# Mutating a minibinder against a SAM domain

The target was a SAM domain-containing protein from Euteleostomi.

Target sequence: MQVSSCPAGSDRRDASRQSGRDPSSWTVEDVMQFVREADPQLGPHADLFRKHEIDGKALLLLRSDMMMKYMGLKLGPALKLSYHIDRLKQGKF

Starting binder: MNKEIEEVIKDFKKKVKIFKKKEKKIEKKFPNNKKIISDYKLVLRFLKEALKLLIKFKNGDEETVKKAIEYVYKYFDDDWEDFLEEIIKEAQ

Modelled complex:
């Protein structure tokens, strides 16, 4: 199969990119998968995103202080997740 | 009586002092990185709020003092400083 049969872009991506969807369209389950894959230390916190029904639109609005105050994340994980969300906003995923 | 909480207060006063200096250094070193500056200001704010809470309840009964300490440590994992250092390294 020709990986570059579509000249508009590179289609070699990891499995999490295979959906090709804009993060703003992500479901809660998509968000949970992002959290698990971003960093091994964040995996245990994925269930908080289900509990608070954080979909892709909500994920893109989250800040560290919101994660701590409203979701109960500790400071370290909140800062690390905020870093990964910021990279997501910049199109790095 | 409340010697444990006095030790915790002493530790948080030290952290506030250190992080005031660190936040100023970050603003100087990365003046255009609003994200990392905001992260350091957030850390400093939470440290100050924790210290204020501990001082407010330091003269309470043993149960009140214990709950205040537990509440403060609800937000501070053991390695949050290491996470900040990782983020700085990524920011250059």
């Amino acid at each position: 199969m020709q990986v570059s049969s579509c000249p508009a872009g590179s289609d070699r991506r990891d499995a999490s990119r295979q959906s090709g969807r804009d993060p703003s369209s992500w479901t809660v389950e998509d968000v949970m998968q992002f959290v698990r894959e971003a960093d091994p230390q964040l995996g245990p916190h994925a269930d908080l995103f289900r509990k608070h029904e954080i979909d892709g639109k909500a994920l893109l609005l989250l800040r560290s202080d919101m994660m701590m105050k409203y979701m109960g994340l500790k400071l370290g994980p909140a800062l690390k997740l905020s870093y990964h969300i910021d990279r997501l906003k910049q199109g790095k995923f | 009586m409340n010697k444990e909480i006095e030790e915790v207060i002493k530790d948080f006063k030290k952290k506030v002092k250190i992080f005031k200096k660190k936040e100023k250094k970050i603003e100087k070193k990365f003046p255009n990185n609003k994200k990392i500056i905001s992260d350091y200001k957030l850390v400093l704010r939470f440290l100050k709020e924790a210290l204020k809470l501990l001082i407010k309840f330091k003269n309470g009964d043993e149960e009140t003092v214990k709950k205040a300490i537990e509440y403060v440590y609800k937000y501070f994992d053991d390695d949050w400083e290491d996470f900040l250092e990782e983020i700085i390294k990524e920011a250059q």

All structures and binding effects described here came from computation, not experiment.

## Round 1

D77->Q, W80->Y and F83->S altered the binder's fourth helix and preceding loop. D77 had touched target K74 and hydrogen-bonded to the G76 backbone, W80 had contacted target L75, and F83 had covered target Q41, G76, P77 and K80. The variant ranked worse than its parent, the starting design. Its docking was uncertain, leaving the cause unresolved.

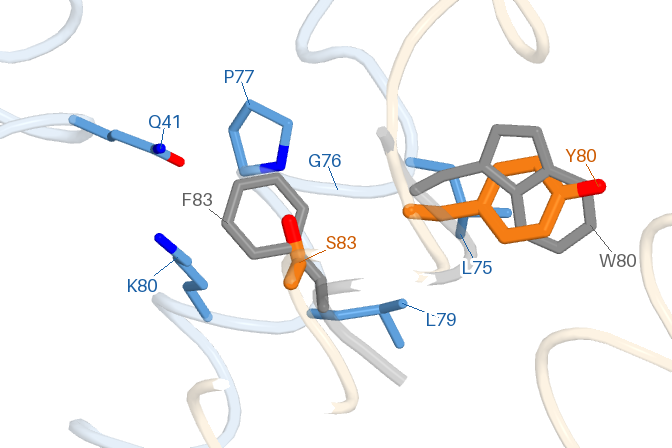
F83->S and W80->Y near target L75, G76 and K80, with old side chains gray, new ones orange and target residues blue. Each close-up shows one of several predicted models, with close polar atoms joined by dashes; only those that persist from model to model count as bonds in the text.

## Round 2

F76->D and E90->D accompanied F83->S. The loop residue F76 had rested against target L75, while E90 had hydrogen-bonded to target Y83. This combination was expected to reduce affinity sharply. No reliable complex emerged, although placing a carboxylate beside leucine was one plausible cost.

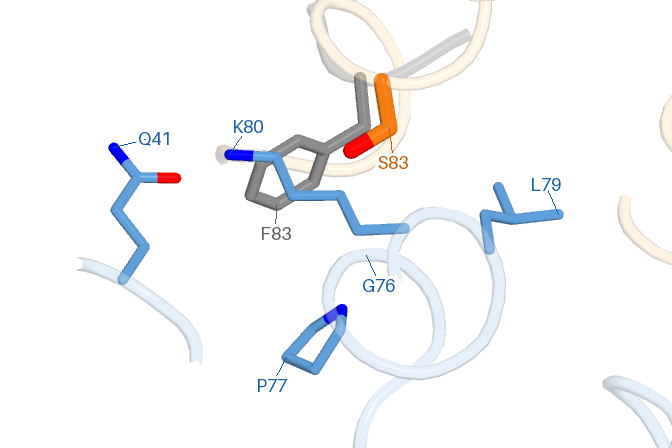
F83->S beside target Q41, G76, P77 and K80.

## Round 3

K74->N replaced a third-helix lysine that only grazed the target's own K74. The ranking was essentially unchanged, and the parent stayed. N74 made a backbone hydrogen bond to that target lysine, apparently to little benefit.

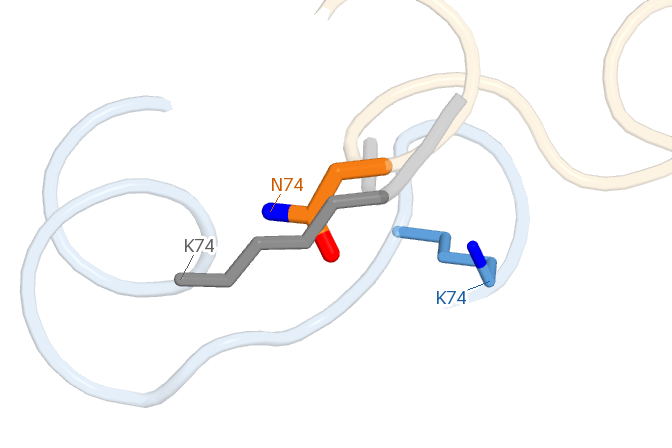
Binder K74->N beside target K74.

## Round 4

K35->Y, Y75->Q and F83->W came together. K35, in the second helix, had hydrogen-bonded to target S82 and touched D86. Y75, in the third, had contacted target M68 and formed a backbone-to-backbone hydrogen bond with L75. The design ranked worse. That backbone bond survived, but Y35 barely reached target D86, Q75 left M68, and W83 retained only K80. Any of these losses could have contributed.

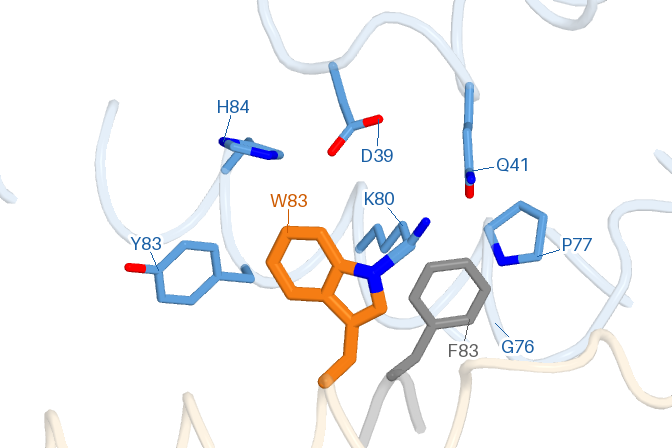
F83->W amid target Q41, G76, P77 and K80.

## Round 5

L42->F enlarged a second-helix residue that had just brushed target S64 and D65. The mutation was expected to enhance affinity, and the variant became the parent. F42 lay against target S64, D65, M68 and L75, suggesting that its ring filled nonpolar space beyond leucine's reach. Meanwhile, binder V43 gained target L79, and F83 shifted from target Q41, G76 and P77 toward L79 and Y83.

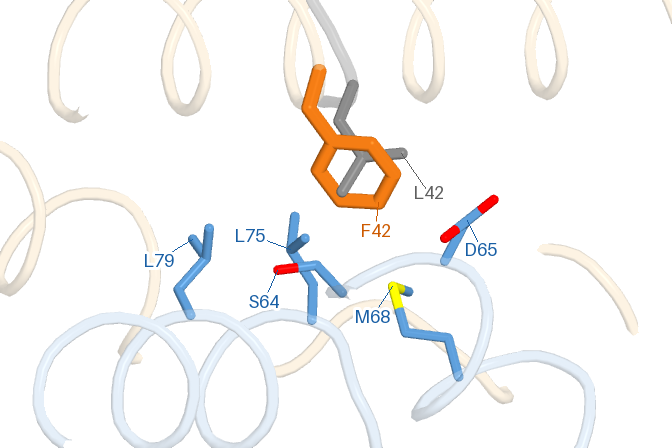
L42->F facing target S64, D65, M68 and L75.

## Round 6

K35->R, V43->S and Y75->W changed the binder's contacts with target S82 and D86, L75 and L79, and M68, respectively. The result ranked below the parent. R35 formed a salt bridge with target D86 but lacked the S82 hydrogen bond, S43 scarcely reached the leucines, and W75 kept its backbone bond while losing M68. The new ion pair apparently could not offset these losses.

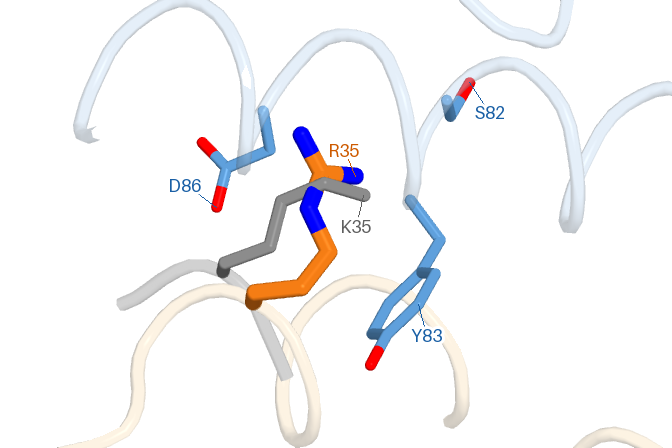
K35->R near target S82 and D86.

## Round 7

W80->D alone replaced the fourth-helix tryptophan lying against target L75. A large reduction in affinity was predicted, and the binder could not be placed reliably. Exchanging a broad ring for a small charged group probably removed hydrophobic cover from that leucine, and may also have disturbed the binder's own packing.

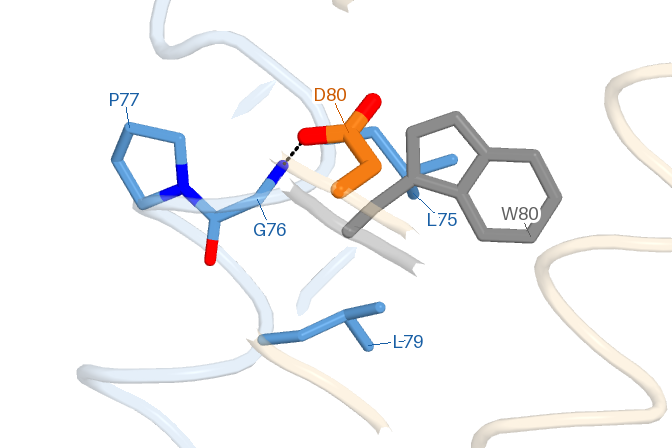
W80->D beside target L75.

## Round 8

V43->A trimmed a second-helix side chain touching target L75 and L79. It ranked worse. A43 made no lasting target contact, suggesting that valine's branches were needed to reach the leucines, as the earlier serine had also hinted.

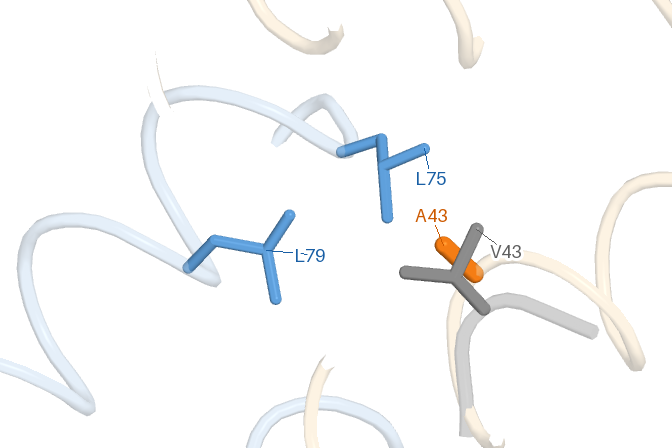
V43->A opposite target L75 and L79.

## Round 9

D77->W, F83->E and E90->K were combined. D77 had bonded to the target's G76 backbone, F83 had contacted target L79, K80 and Y83, and E90 had bonded to that tyrosine. The variant ranked far worse. Without a dependable model of the complex, the effects of bulk and charge could not be separated.

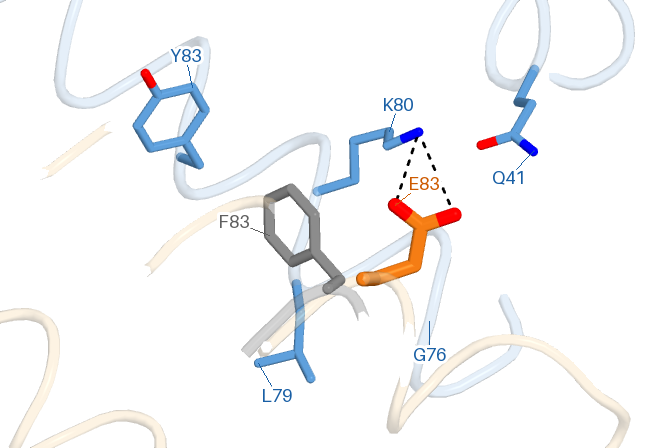
F83->E near target L79, K80 and Y83.

## Round 10

K35->R returned on its own, replacing the lysine that bonded to target S82 and touched D86. Affinity was expected to fall. R35 still touched D86, but with neither a salt bridge nor the S82 bond. Positive charge alone therefore seemed insufficient, perhaps because lysine's compact amine fitted the serine better.

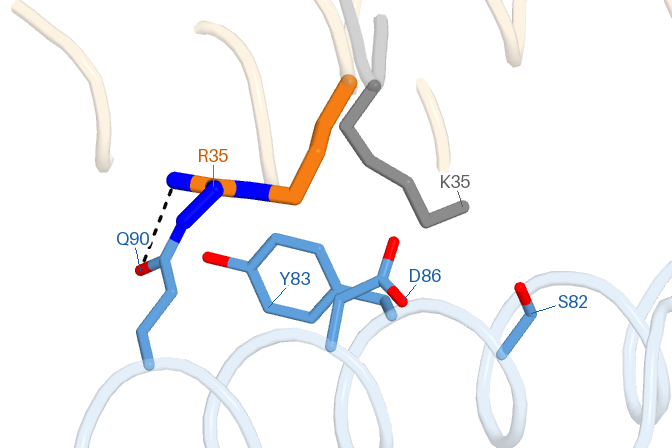
K35->R alongside target S82, Y83 and D86.

## Round 11

Y75->N, F83->D and E86->W were introduced together. Y75 had engaged target M68 and the L75 backbone, F83 had touched target L79, K80 and Y83, and E86 had no persistent partner in this parent. The trio ranked better and was carried forward.

N75 preserved both interactions. D83 hydrogen-bonded to target Q41 and touched G76 and K80, while W86 lay against target K80 and Y83. Binder E90 exchanged its hydrogen bond to that tyrosine for simple packing. Moving the aromatic group one helical turn along may have covered the tyrosine while freeing room for polar bonding, but no mutation was isolated.

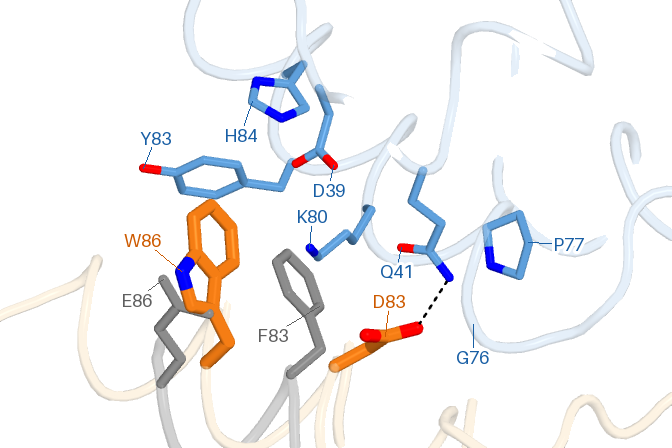
F83->D and E86->W near target Q41, K80 and Y83.

## Round 12

K35->L put a hydrocarbon in place of the amine-tipped chain contacting target S82 and D86. The parent ranked better than this variant. L35 touched target Y83 and D86 but could not bond to S82. Tyrosine and arginine had also lost that bond, supporting its importance.

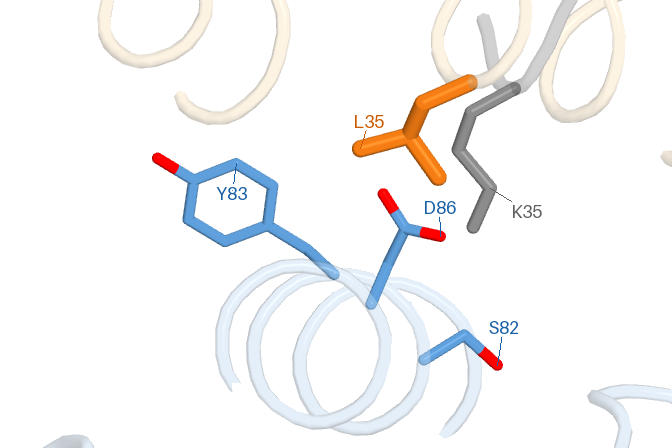
K35->L near target S82, Y83 and D86.

## Round 13

K74->R, L84->R and I87->L came next. Binder K74 had hardly met the target, whereas fourth-helix L84 and I87 both touched target L79, with I87 also reaching Y83. Predicted affinity dropped steeply, and no trustworthy binding mode remained. Charged R84 beside a leucine was a plausible but unproven cause.

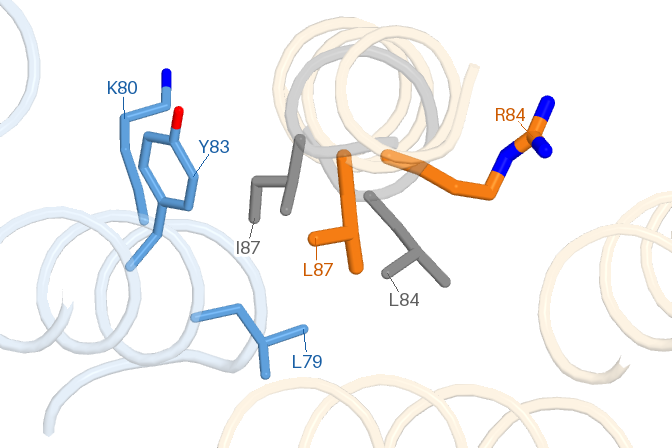
I87->L and L84->R near target L79 and Y83.

## Round 14

F42->Y, D83->Y and E90->A altered the ring on target S64, D65, M68 and L75, the hydrogen bond to target Q41, and a contact with target Y83. The design ranked much worse, with its placement unresolved. Burying a hydroxyl at binder position 42 or crowding W86 with another ring might have been responsible.

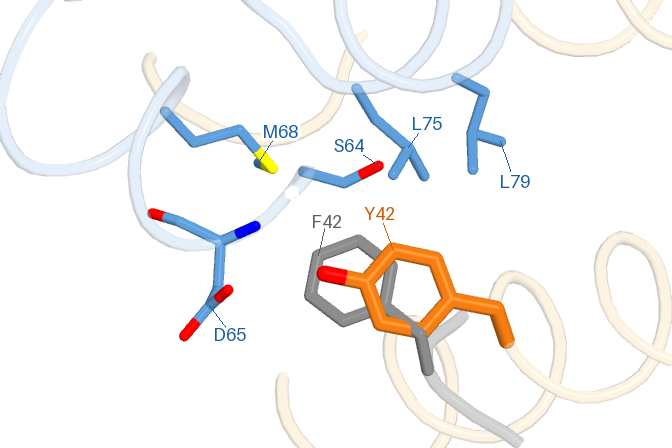
F42->Y facing target S64, D65, M68 and L75.

## Round 15

D77->N, D83->A and E90->M removed acidic groups. D77 had touched target K74 and P77 and bonded to the G76 backbone, D83 had bonded to target Q41, and E90 had touched target Y83. These mutations were expected to reduce affinity greatly.

A83 and M90 still contacted the target, but the Q41 bond vanished, N77 disengaged, and binder N75 lost its backbone bond to target L75. Aspartate 77 may have anchored the binder's loop, its charge suiting a backbone NH and the nearby target lysine.

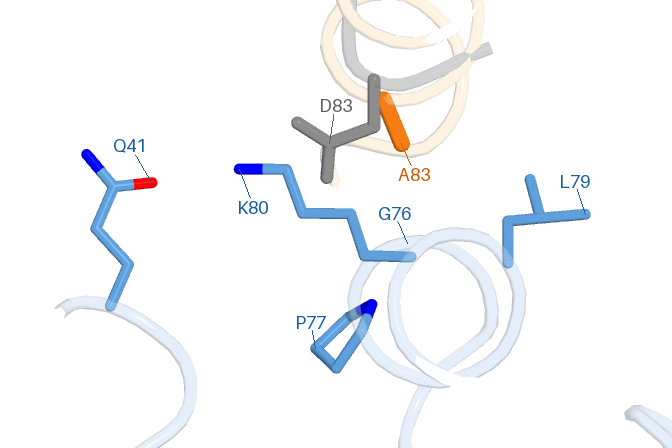
D83->A beside target G76, L79 and K80.

## Round 16

F76->E alone changed the loop phenylalanine resting on target L75. It ranked far below the parent. E76 had no stable target contact, and new contacts from binder V43 and D77 to that leucine did not compensate. As with aspartate earlier, an acid seemed a poor substitute for nonpolar cover.

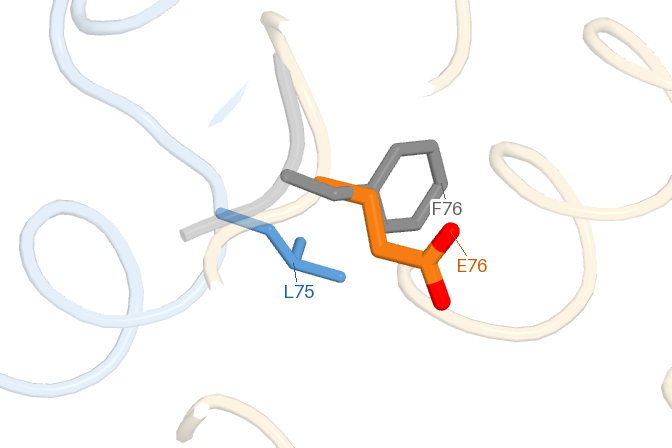
F76->E next to target L75.

## Round 17

D83->Q, I87->L and E90->Q modified the fourth helix. D83 had bonded to target Q41, I87 had touched target L79 and Y83, and E90 had touched the same tyrosine. The set was expected to enhance affinity and became the new parent.

Q83 hydrogen-bonded to target K80 instead and stayed against G76, while L87 and Q90 contacted target Y83. Glutamine's longer reach may have helped, though the contacts did not clearly explain the shared gain. L87's acceptance here pointed suspicion toward the arginines of round 13.

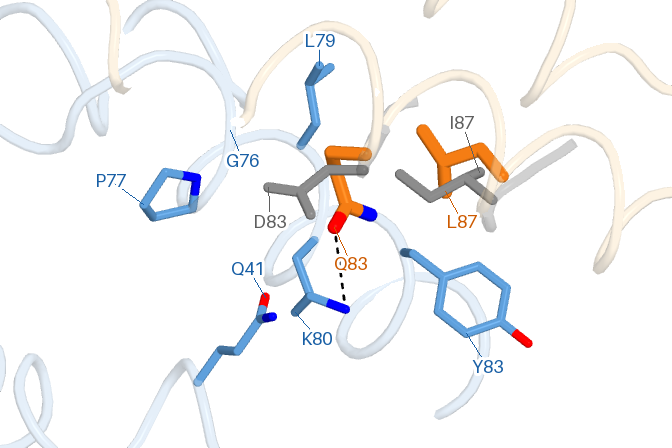
D83->Q and I87->L near target G76, K80 and Y83.

## Round 18

V43->A, K67->E and W80->D were combined. V43 had touched target L79 and W80 target L75, while third-helix K67 had no regular partner. The variant ranked far worse and lacked a credible docked position. The mutations at 43 and 80 had each been unfavorable alone, so K67->E could not be judged.

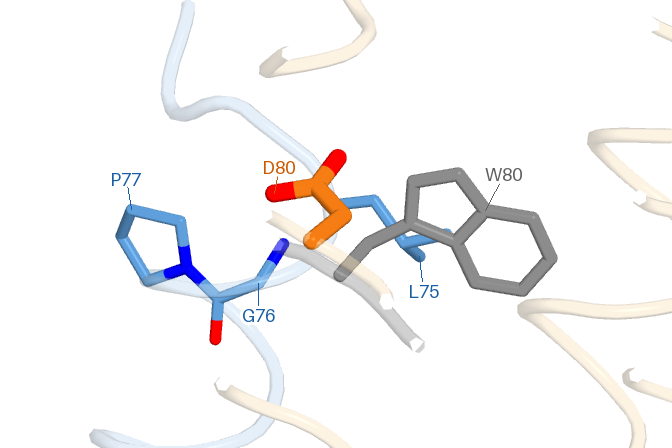
W80->D near target L75, G76 and P77.

## What the target favored

The best design, from round 17, ranked far better than the start and had a confidently predicted interface. It carried L42->F, Y75->N, F83->Q, E86->W, I87->L and E90->Q.

Final binder: MNKEIEEVIKDFKKKVKIFKKKEKKIEKKFPNNKKIISDYKFVLRFLKEALKLLIKFKNGDEETVKKAIEYVYKNFDDDWEDQLEWLIKQAQ

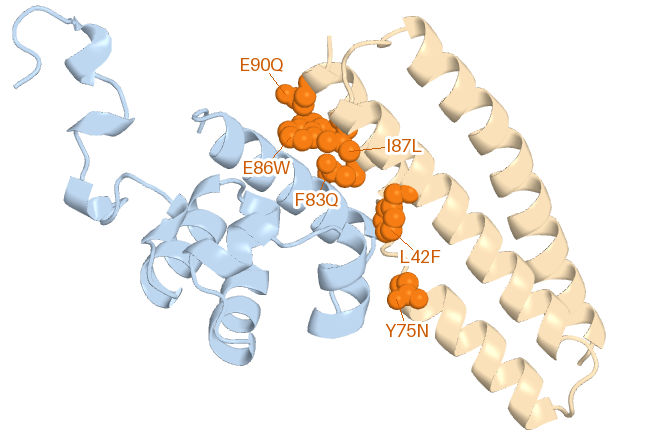
The final complex, with the target pale blue, the binder pale orange and side chains differing from the start as orange spheres.

The predictions favored hydrophobic cover for target M68, L75 and L79, supplied by binder F42, F76, W80 and V43, with F46 and L84 alongside. Around this patch, they favored lysine at binder position 35 for target S82, aspartate at 77 for the target's G76 backbone, and a backbone bond from position 75 to target L75. A hydrogen-bonding residue at binder position 83, with W86, L87 and Q90 against target Y83, also fared well, though only combinations were tested.

The clearest things to avoid, by these predictions, were acids at binder positions 76 and 80, a smaller side chain at 43, and replacements for K35 that gave up its hydrogen bond.